User: This site on purine nucleoside phosphorylase from Erysipelotrichaceae mixes hydrophobic side chains with histidines and acidic groups. How can a 63-residue minibinder cover the greasy parts while satisfying the polar ones?

Target sequence: MPYINWSSIEELYAGTTIKDIEKSQNNNMALHTTEDSEAVIQNRKDLMEELNFELERCVFANQTHSTNIHKVTREDIGAGAFSTKDEIKNCDALYTKEKNILLGVFTADCVPILIYDKGQNIVAAIHAGWKGTINELTKKMLDTLIYDEDSQPEELYAYIGPSIEFLNFEVSLEIAEKVKAMSFDTEVFVIPKENGKALIDLKGLNHHMLLSAGIPDTHIFIHHGDTYEDEEDFFSHRKRNEQGRMMTFILQK

Starting binder sequence: MVRRVFREFERAFADFARRFRGGDRRAISDFLHVAARYAVSDNREIRQLAKDFLKKVVAVLDE

Structure prediction before any mutation:
Amino acid sequence: MPYINWSSIEELYAGTTIKDIEKSQNNNMALHTTEDSEAVIQNRKDLMEELNFELERCVFANQTHSTNIHKVTREDIGAGAFSTKDEIKNCDALYTKEKNILLGVFTADCVPILIYDKGQNIVAAIHAGWKGTINELTKKMLDTLIYDEDSQPEELYAYIGPSIEFLNFEVSLEIAEKVKAMSFDTEVFVIPKENGKALIDLKGLNHHMLLSAGIPDTHIFIHHGDTYEDEEDFFSHRKRNEQGRMMTFILQK
Amino acid sequence: MVRRVFREFERAFADFARRFRGGDRRAISDFLHVAARYAVSDNREIRQLAKDFLKKVVAVLDE
């Protein structure tokens, strides 16, 4: 299977791509990290063939580690699909109420998150690095869905994809202090180290935000793949300085 | 409720400690899933159990 599959829900296609040595750049999905854009476009087209879908109907953003959210409409279709020049600018989270638009985010260690609401016809994708996590981008998206789009928290489903795990994400004490200053008690997500640094559970912090919004634990899937450790399946910037990226995507037809 | 949660943490910690000492670095993820579940509890005693057991986890990491 060319991707980790989240969904058994009919008409919902969602998951995270993995490395593939049979594909150019080991199945790199991101245009912003390569000079060989044709290789990435072909890798994207191969994924679309698997999904029986068209790359022209995908929407991607220029991820800047922001907390900016964009509501995708039909006027955005194809943004970023073939070039970075027309990506949704300065944006780390996308959602749409339109069927037949694929949303994707790109990661190599950062936390990718998908959200689905069948009742409000919403799919969402979030790129949560340490900056976005600490500035609570995930909570901001949930607030948008719940208060602006009338989502019922108990009806939401969420996916957290492969990302850097707790024991491998070491940061400065300055960053750890920012984690401690977040809007909730973060003590269980921080392990101080004797070398004057700390370990931070980025995956856990985002999971907590989903739970705090009222999403039932049984509606949240967490992939426990550690991008730092699993060189065969995942790109890692922190461990291997890899330029390739996985795509975490969501599409309702 | 608190007694049941305490026993759940005891089992999760015992499993983590055995696996981690045996070289399985991923064992911490299963423990952290239990901790995250209870970190949102309205019950202060349950939230404190998560913190108390994380201290025990840190002690194992430092061995």

Expert: It has to match both shape and chemistry, since burying a polar group without a partner is costly. At the start, the binder's second and third helices and nearby loops meet target residues such as Phe166, Leu167, Val188 and Ile191, along with several carboxylates. All structures and binding changes here are computed predictions, and none is confirmed by measurement. Mutations are always in the binder, and the partners they touch belong to the target.

User: With the start as the working design, what do p.Arg25Phe, p.Leu32Lys and p.Val58Ala do together?

Expert: Arg25 forms a salt bridge with Glu229, Leu32 rests against Phe166, and Val58 meets Ile191. The design ranks worse, and its placement on the target is uncertain. Putting a charge beside Phe166 may hurt, but the mutations cannot be judged separately.

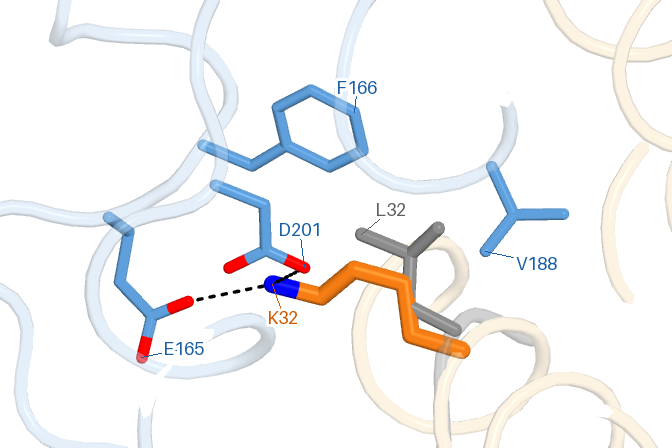
Binder mutation p.Leu32Lys near Glu165, Phe166 and Val188, with the old side chain gray, the new one orange and target residues blue. In every panel, a dashed line is a polar contact in that particular model; the text counts only contacts that most of the models share.

User: What about p.Arg25Ile, p.Ala36Tyr and p.Asp62Phe?

Expert: Arg25 pairs with Glu229, Ala36 on the second helix grazes Phe189, His207 and Leu211, and Asp62 has no lasting partner. The combination is computed to be unfavorable. No reliable binding arrangement emerges, so crowding by tyrosine is only a guess.

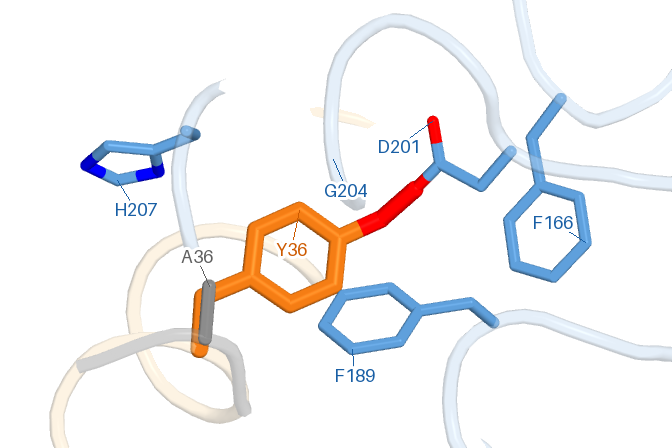
Mutation p.Ala36Tyr near target Phe189, Gly204 and His207.

User: And p.Phe20Met, p.Lys51Ala and p.Val58Gln?

Expert: Phe20 brushes Leu167, Lys51 forms salt bridges with Asp185 and Glu187, and Val58 touches Ile191. This design is predicted to bind more weakly. Its position is unresolved, though losing charge pairing and making a hydrophobic contact polar could both contribute.

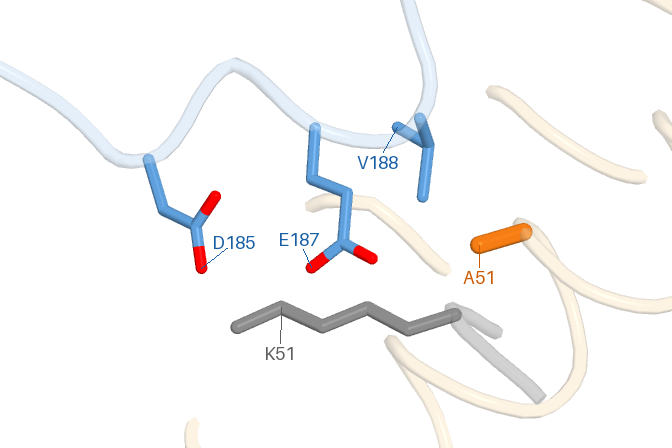
Mutation p.Lys51Ala near target Asp185, Glu187 and Val188.

User: How does p.Lys55Arg fare alone?

Expert: Lys55, on the third helix, has no consistent partner. The mutation ranks worse, leaving the start as the working design. Without a dependable model of the complex, the contacts offer no explanation.

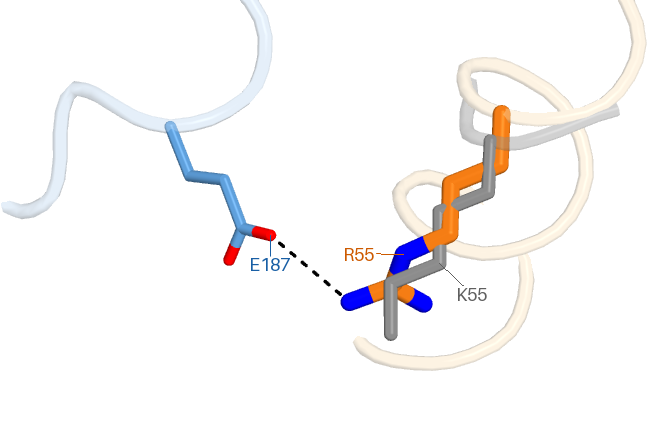
Mutation p.Lys55Arg near target Glu187.

User: What happens with p.Ala36Thr?

Expert: Ala36 only just reaches Phe189, His207 and Leu211. The mutation is predicted to boost binding greatly and enters the working design. Threonine nestles against Phe189, His207 and His208, while binder His33 gains a hydrogen bond to Asp217. Its short, branched side chain probably fills space that alanine leaves empty.

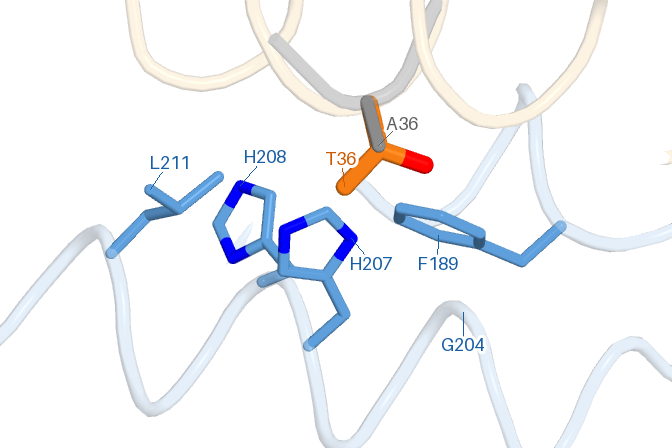
Mutation p.Ala36Thr among target Phe189, His207 and His208.

User: On that background, what does p.Leu54Phe do?

Expert: Leu54, on the third helix, leans against Val188. The new design ranks far better and becomes the working design. Phenylalanine reaches Phe166, Glu187, Val188 and Ile191. The broad ring likely covers this largely hydrophobic patch more fully, outweighing the loss of binder Lys51's salt bridge to Glu187.

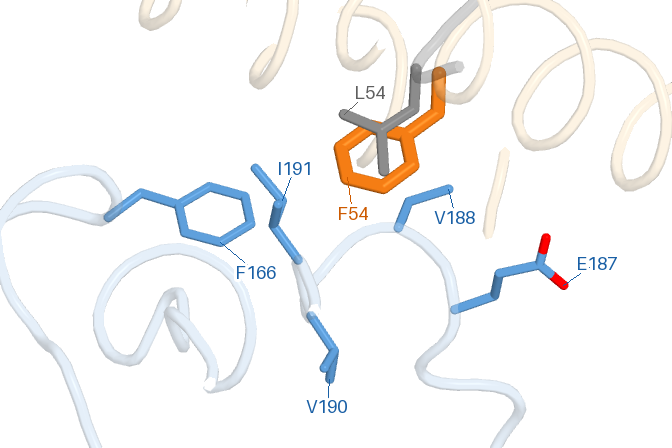
Mutation p.Leu54Phe among target Phe166, Val188 and Ile191.

User: How does p.Lys55Arg behave in this setting?

Expert: Lys55 now skims Glu187. Predicted binding is essentially unchanged, so the mutation is not kept. Arginine does form a salt bridge with Glu187, but a surface ion pair may barely repay the cost of displacing water.

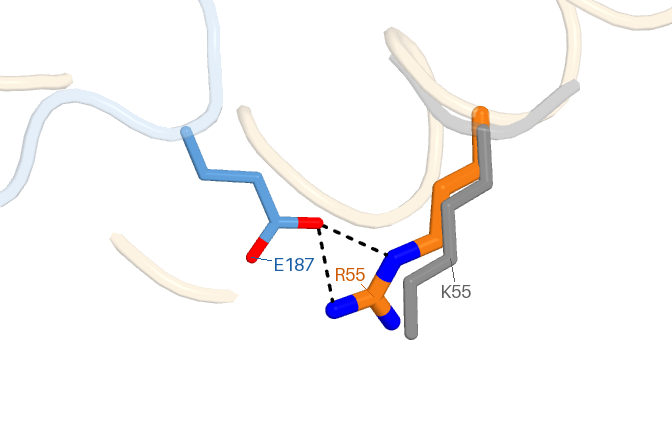
Mutation p.Lys55Arg beside target Glu187.

User: What about p.Ser29Tyr, p.Thr36Ile and p.Arg37Leu?

Expert: Ser29 hydrogen-bonds to Glu165 and touches His224, Thr36 sits against Phe189, His207 and His208, and Arg37 pairs with Asp217. The design ranks about the same and is set aside. Tyr29 contacts Glu165 and Phe166 and hydrogen-bonds to the Leu167 backbone. Ile36 keeps threonine's partners and adds Gly204, while Leu37 lies against Leu211 and Asp217. Elsewhere, binder Val40 gains Ser212 and Leu61 loses Leu167. Branched shape may matter more than a hydroxyl at position 36, though gains and losses could be cancelling.

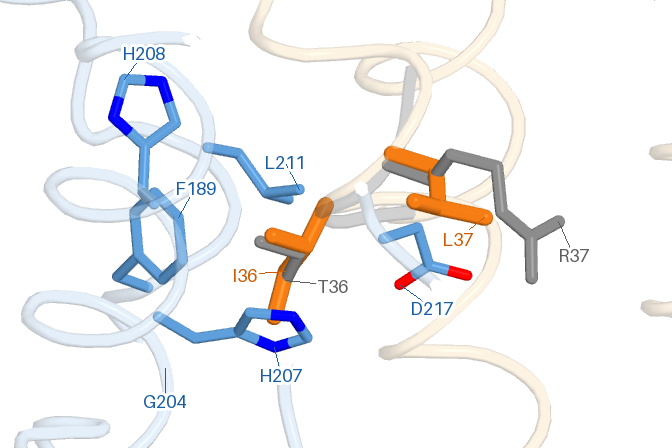
Mutations p.Thr36Ile and p.Arg37Leu near target Phe189, His207, Leu211 and Asp217.

User: And p.Ala39Asp, p.Val40Leu and p.Val58Ala?

Expert: Ala39 lightly touches Val188 and His208, Val40 in the adjoining loop contacts His208 and Leu211, and Val58 meets Ile191. The set is computed to be strongly unfavorable, with no trustworthy placement. A partly buried carboxylate, crowding in the loop or lost coverage of Ile191 could each be responsible.

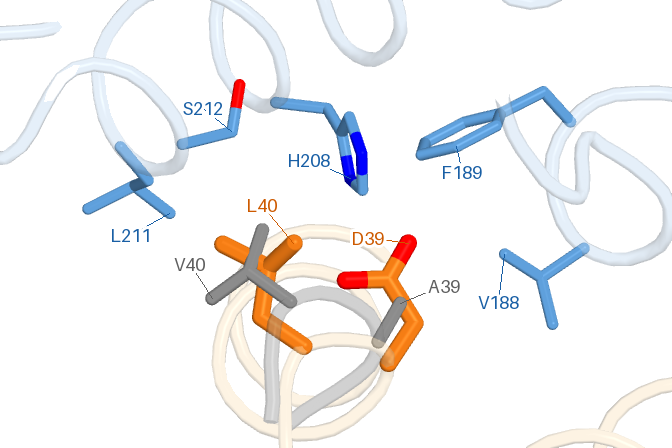
Mutations p.Val40Leu and p.Ala39Asp near target Val188, His208 and Leu211.

User: What comes of p.Ser29Ala, p.His33Tyr and p.Phe54Trp?

Expert: Ser29 hydrogen-bonds to Glu165, His33 touches His207 and hydrogen-bonds to Asp217, and Phe54 covers the patch around Val188. Together they are predicted to diminish binding sharply. Ala29 merely grazes His224, and Tyr33 contacts His207 and Ile222 without the Asp217 bond. Trp54 keeps phenylalanine's partners and adds a hydrogen bond to the Glu187 backbone. The lost polar contacts may explain the drop, so tryptophan cannot be singled out.

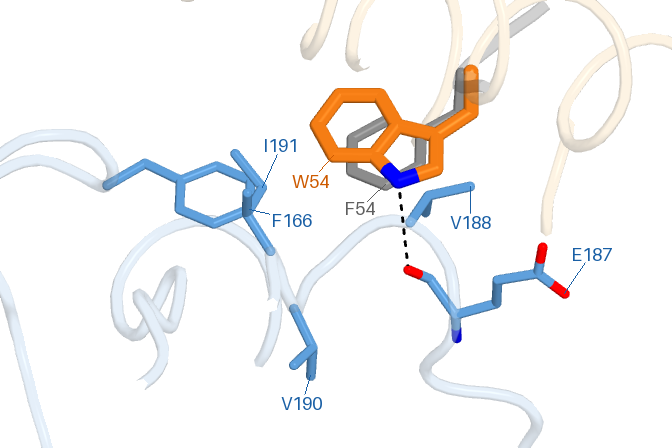
Mutation p.Phe54Trp near target Phe166, Glu187, Val188 and Ile191.

User: How about p.Arg25Ile, p.Phe54Met and p.Leu61Trp?

Expert: In the working design, Arg25 touches Leu167 and hydrogen-bonds to its backbone, Phe54 spans its patch, and Leu61 also meets Leu167. This design ranks far worse. Ile25 contacts Glu229 instead, Trp61 stays with Leu167, and Met54 retains only Phe166. Losing the ring's coverage is a plausible cause, although the other mutations may share in it.

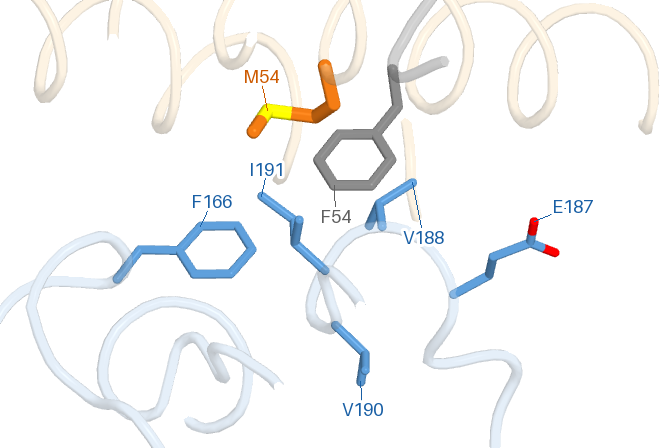
Mutation p.Phe54Met near target Phe166, Val188 and Ile191.

User: What does p.Arg37Gln do?

Expert: Arg37, on the second helix, forms a salt bridge with Asp217. The mutation is computed to be neutral and is not adopted. Glutamine only brushes Leu211 and Asp217, suggesting that the bridge contributes little.

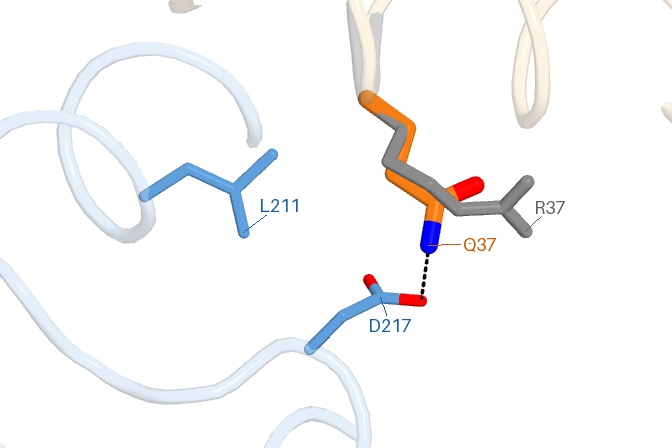
Mutation p.Arg37Gln near target Leu211 and Asp217.

User: And p.Thr36Ser?

Expert: Thr36 fits against Phe189, His207 and His208. With serine, the design is predicted to bind more weakly. Ser36 makes only glancing contact with Phe189, His207 and Leu211, while binder His33 loses His207 and Phe54 loses Glu187. Serine keeps the hydroxyl, so threonine's methyl group probably supplies the fit.

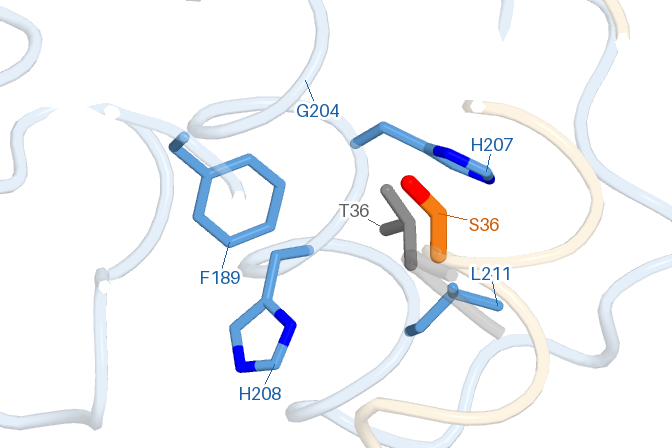
Mutation p.Thr36Ser among target Phe189, His207 and His208.

User: What about p.Met1Asn, p.Ala39Ser and p.Lys55Arg?

Expert: Met1 has no stable partner, Ala39 grazes Val188 and His208, and Lys55 skims Glu187. The combination is computed to be favorable, and all three join the working design. Ser39 hydrogen-bonds to His208, Arg55 pairs with Glu187, and binder Val40 gains Ser212, while Asn1 stays unengaged. Because Arg55 alone makes no difference on this background, the serine bond is a plausible contributor, but no design isolates it.

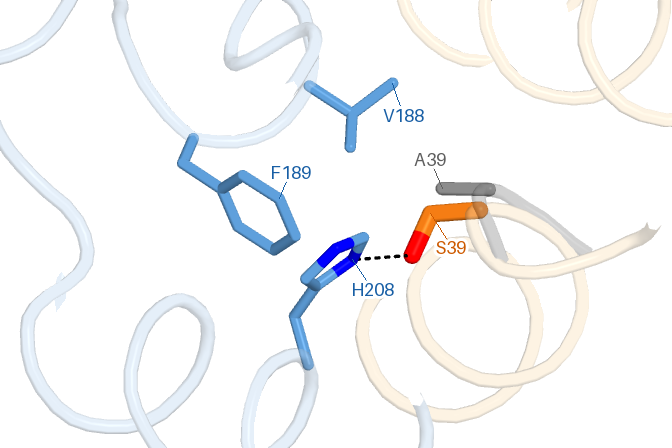
Mutation p.Ala39Ser near target Val188, Phe189 and His208.

User: What follows from p.Arg25Glu, p.Arg26Lys and p.Arg37Leu?

Expert: Arg25 now just brushes Leu167, Arg26 hydrogen-bonds to the His224 backbone, and Arg37 pairs with Asp217. The ranking hardly moves, and the working design stands. Glu25 has no regular partner, Lys26 grazes Asp226, Leu37 rests against Asp217, and binder Ser29 loses its bond to Glu165. These polar contacts appear dispensable here.

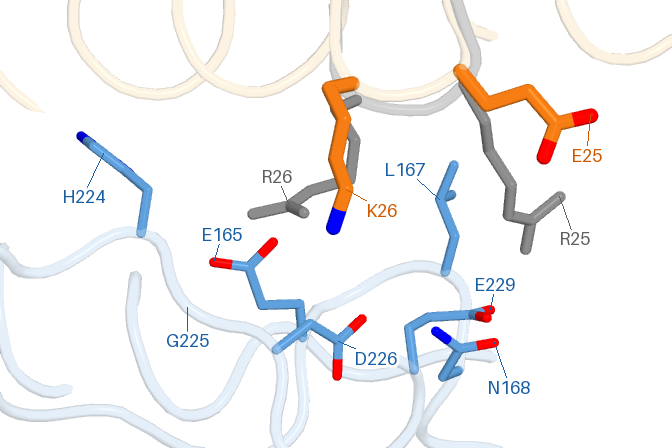
Mutations p.Arg26Lys and p.Arg25Glu near target Leu167, His224 and Asp226.

User: How does p.Ser39Lys fare?

Expert: Ser39 hydrogen-bonds to His208. The mutant is predicted to bind much more weakly. Lysine contacts Val188 and forms a salt bridge with Asp185, but binder His33 loses His207 and Asp217, and Val40 loses His208. The long side chain likely displaces this part of the binder, costing more than the ion pair returns.

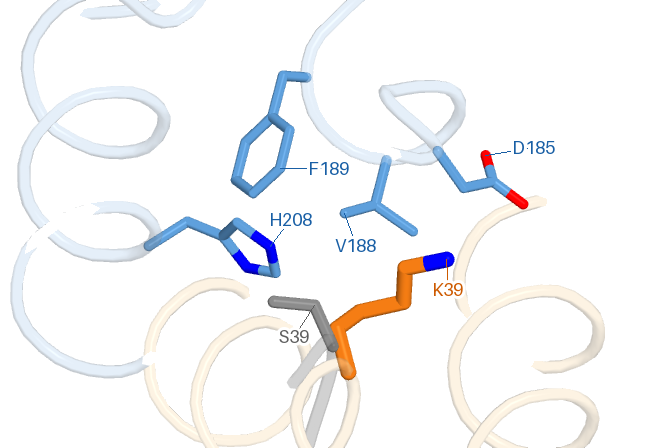
Mutation p.Ser39Lys near target Asp185, Val188 and His208.

User: And p.Arg26His?

Expert: Arg26, at the start of the second helix, hydrogen-bonds to the His224 backbone. The design ranks about level and is not carried forward. Histidine finds no lasting partner, which suggests that the original bond matters little.

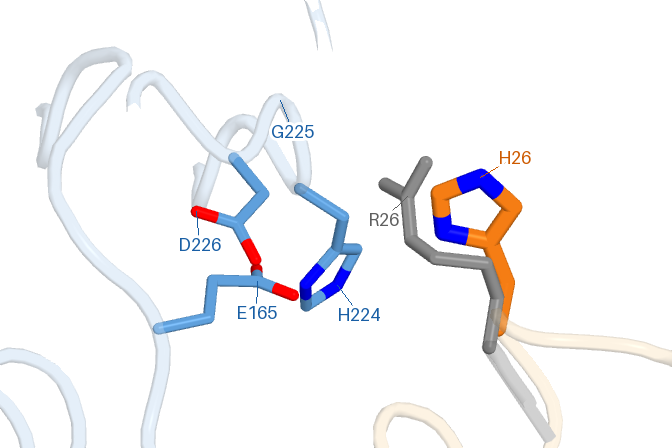
Mutation p.Arg26His near target Glu165, His224 and Asp226.

User: What does p.Arg37Lys do?

Expert: Arg37 pairs with Asp217. Predicted binding stays much the same, so arginine remains. Lysine keeps the charge but hardly reaches Leu211 or Asp217. As with glutamine, the bridge seems optional.

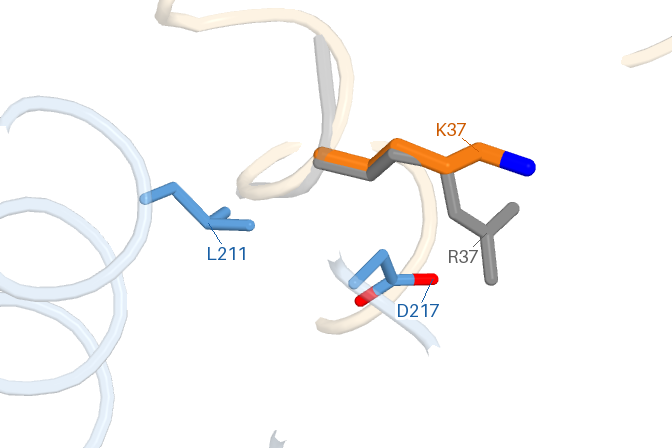
Mutation p.Arg37Lys near target Leu211 and Asp217.

User: Which design is best overall, and what does this target want?

Expert: The best carries p.Met1Asn, p.Ala36Thr, p.Ala39Ser, p.Leu54Phe and p.Lys55Arg. It ranks far better than the start, and its interface is modelled with confidence.

Final binder sequence: NVRRVFREFERAFADFARRFRGGDRRAISDFLHVATRYSVSDNREIRQLAKDFFRKVVAVLDE

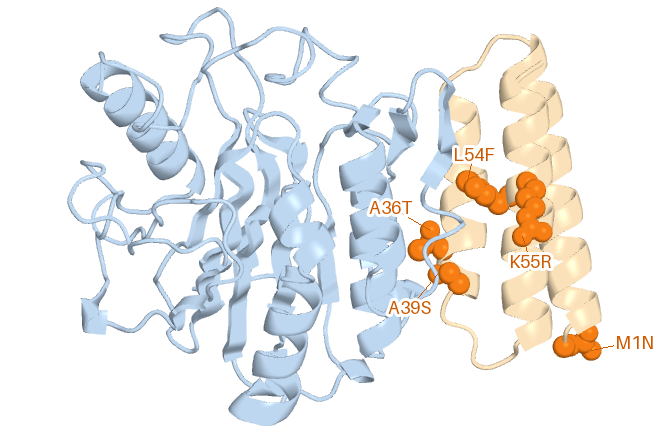
The whole final complex, with the target pale blue, the binder pale orange and side chains that differ from the start as orange spheres.

The predictions favor close fit at two binder positions above all. Position 36 suits a compact, branched side chain such as threonine against target Phe189, His207 and His208. Position 54 suits phenylalanine across target Phe166, Val188 and Ile191. Less certainly, position 39 suits a small hydrogen-bonding residue facing target His208.

Around these, the modelled interface retains binder His33 beside target His207 and Asp217, and hydrophobic contacts from binder Ile28, Leu32, Val40, Val58 and Leu61, though none is tested alone. Binder positions 26 and 37 tolerate substitution.

The predictions argue against shrinking position 36 to alanine or serine, returning position 54 to leucine, or putting lysine at position 39. Despite the site's many acidic groups, they favor filling its hydrophobic spaces over adding salt bridges.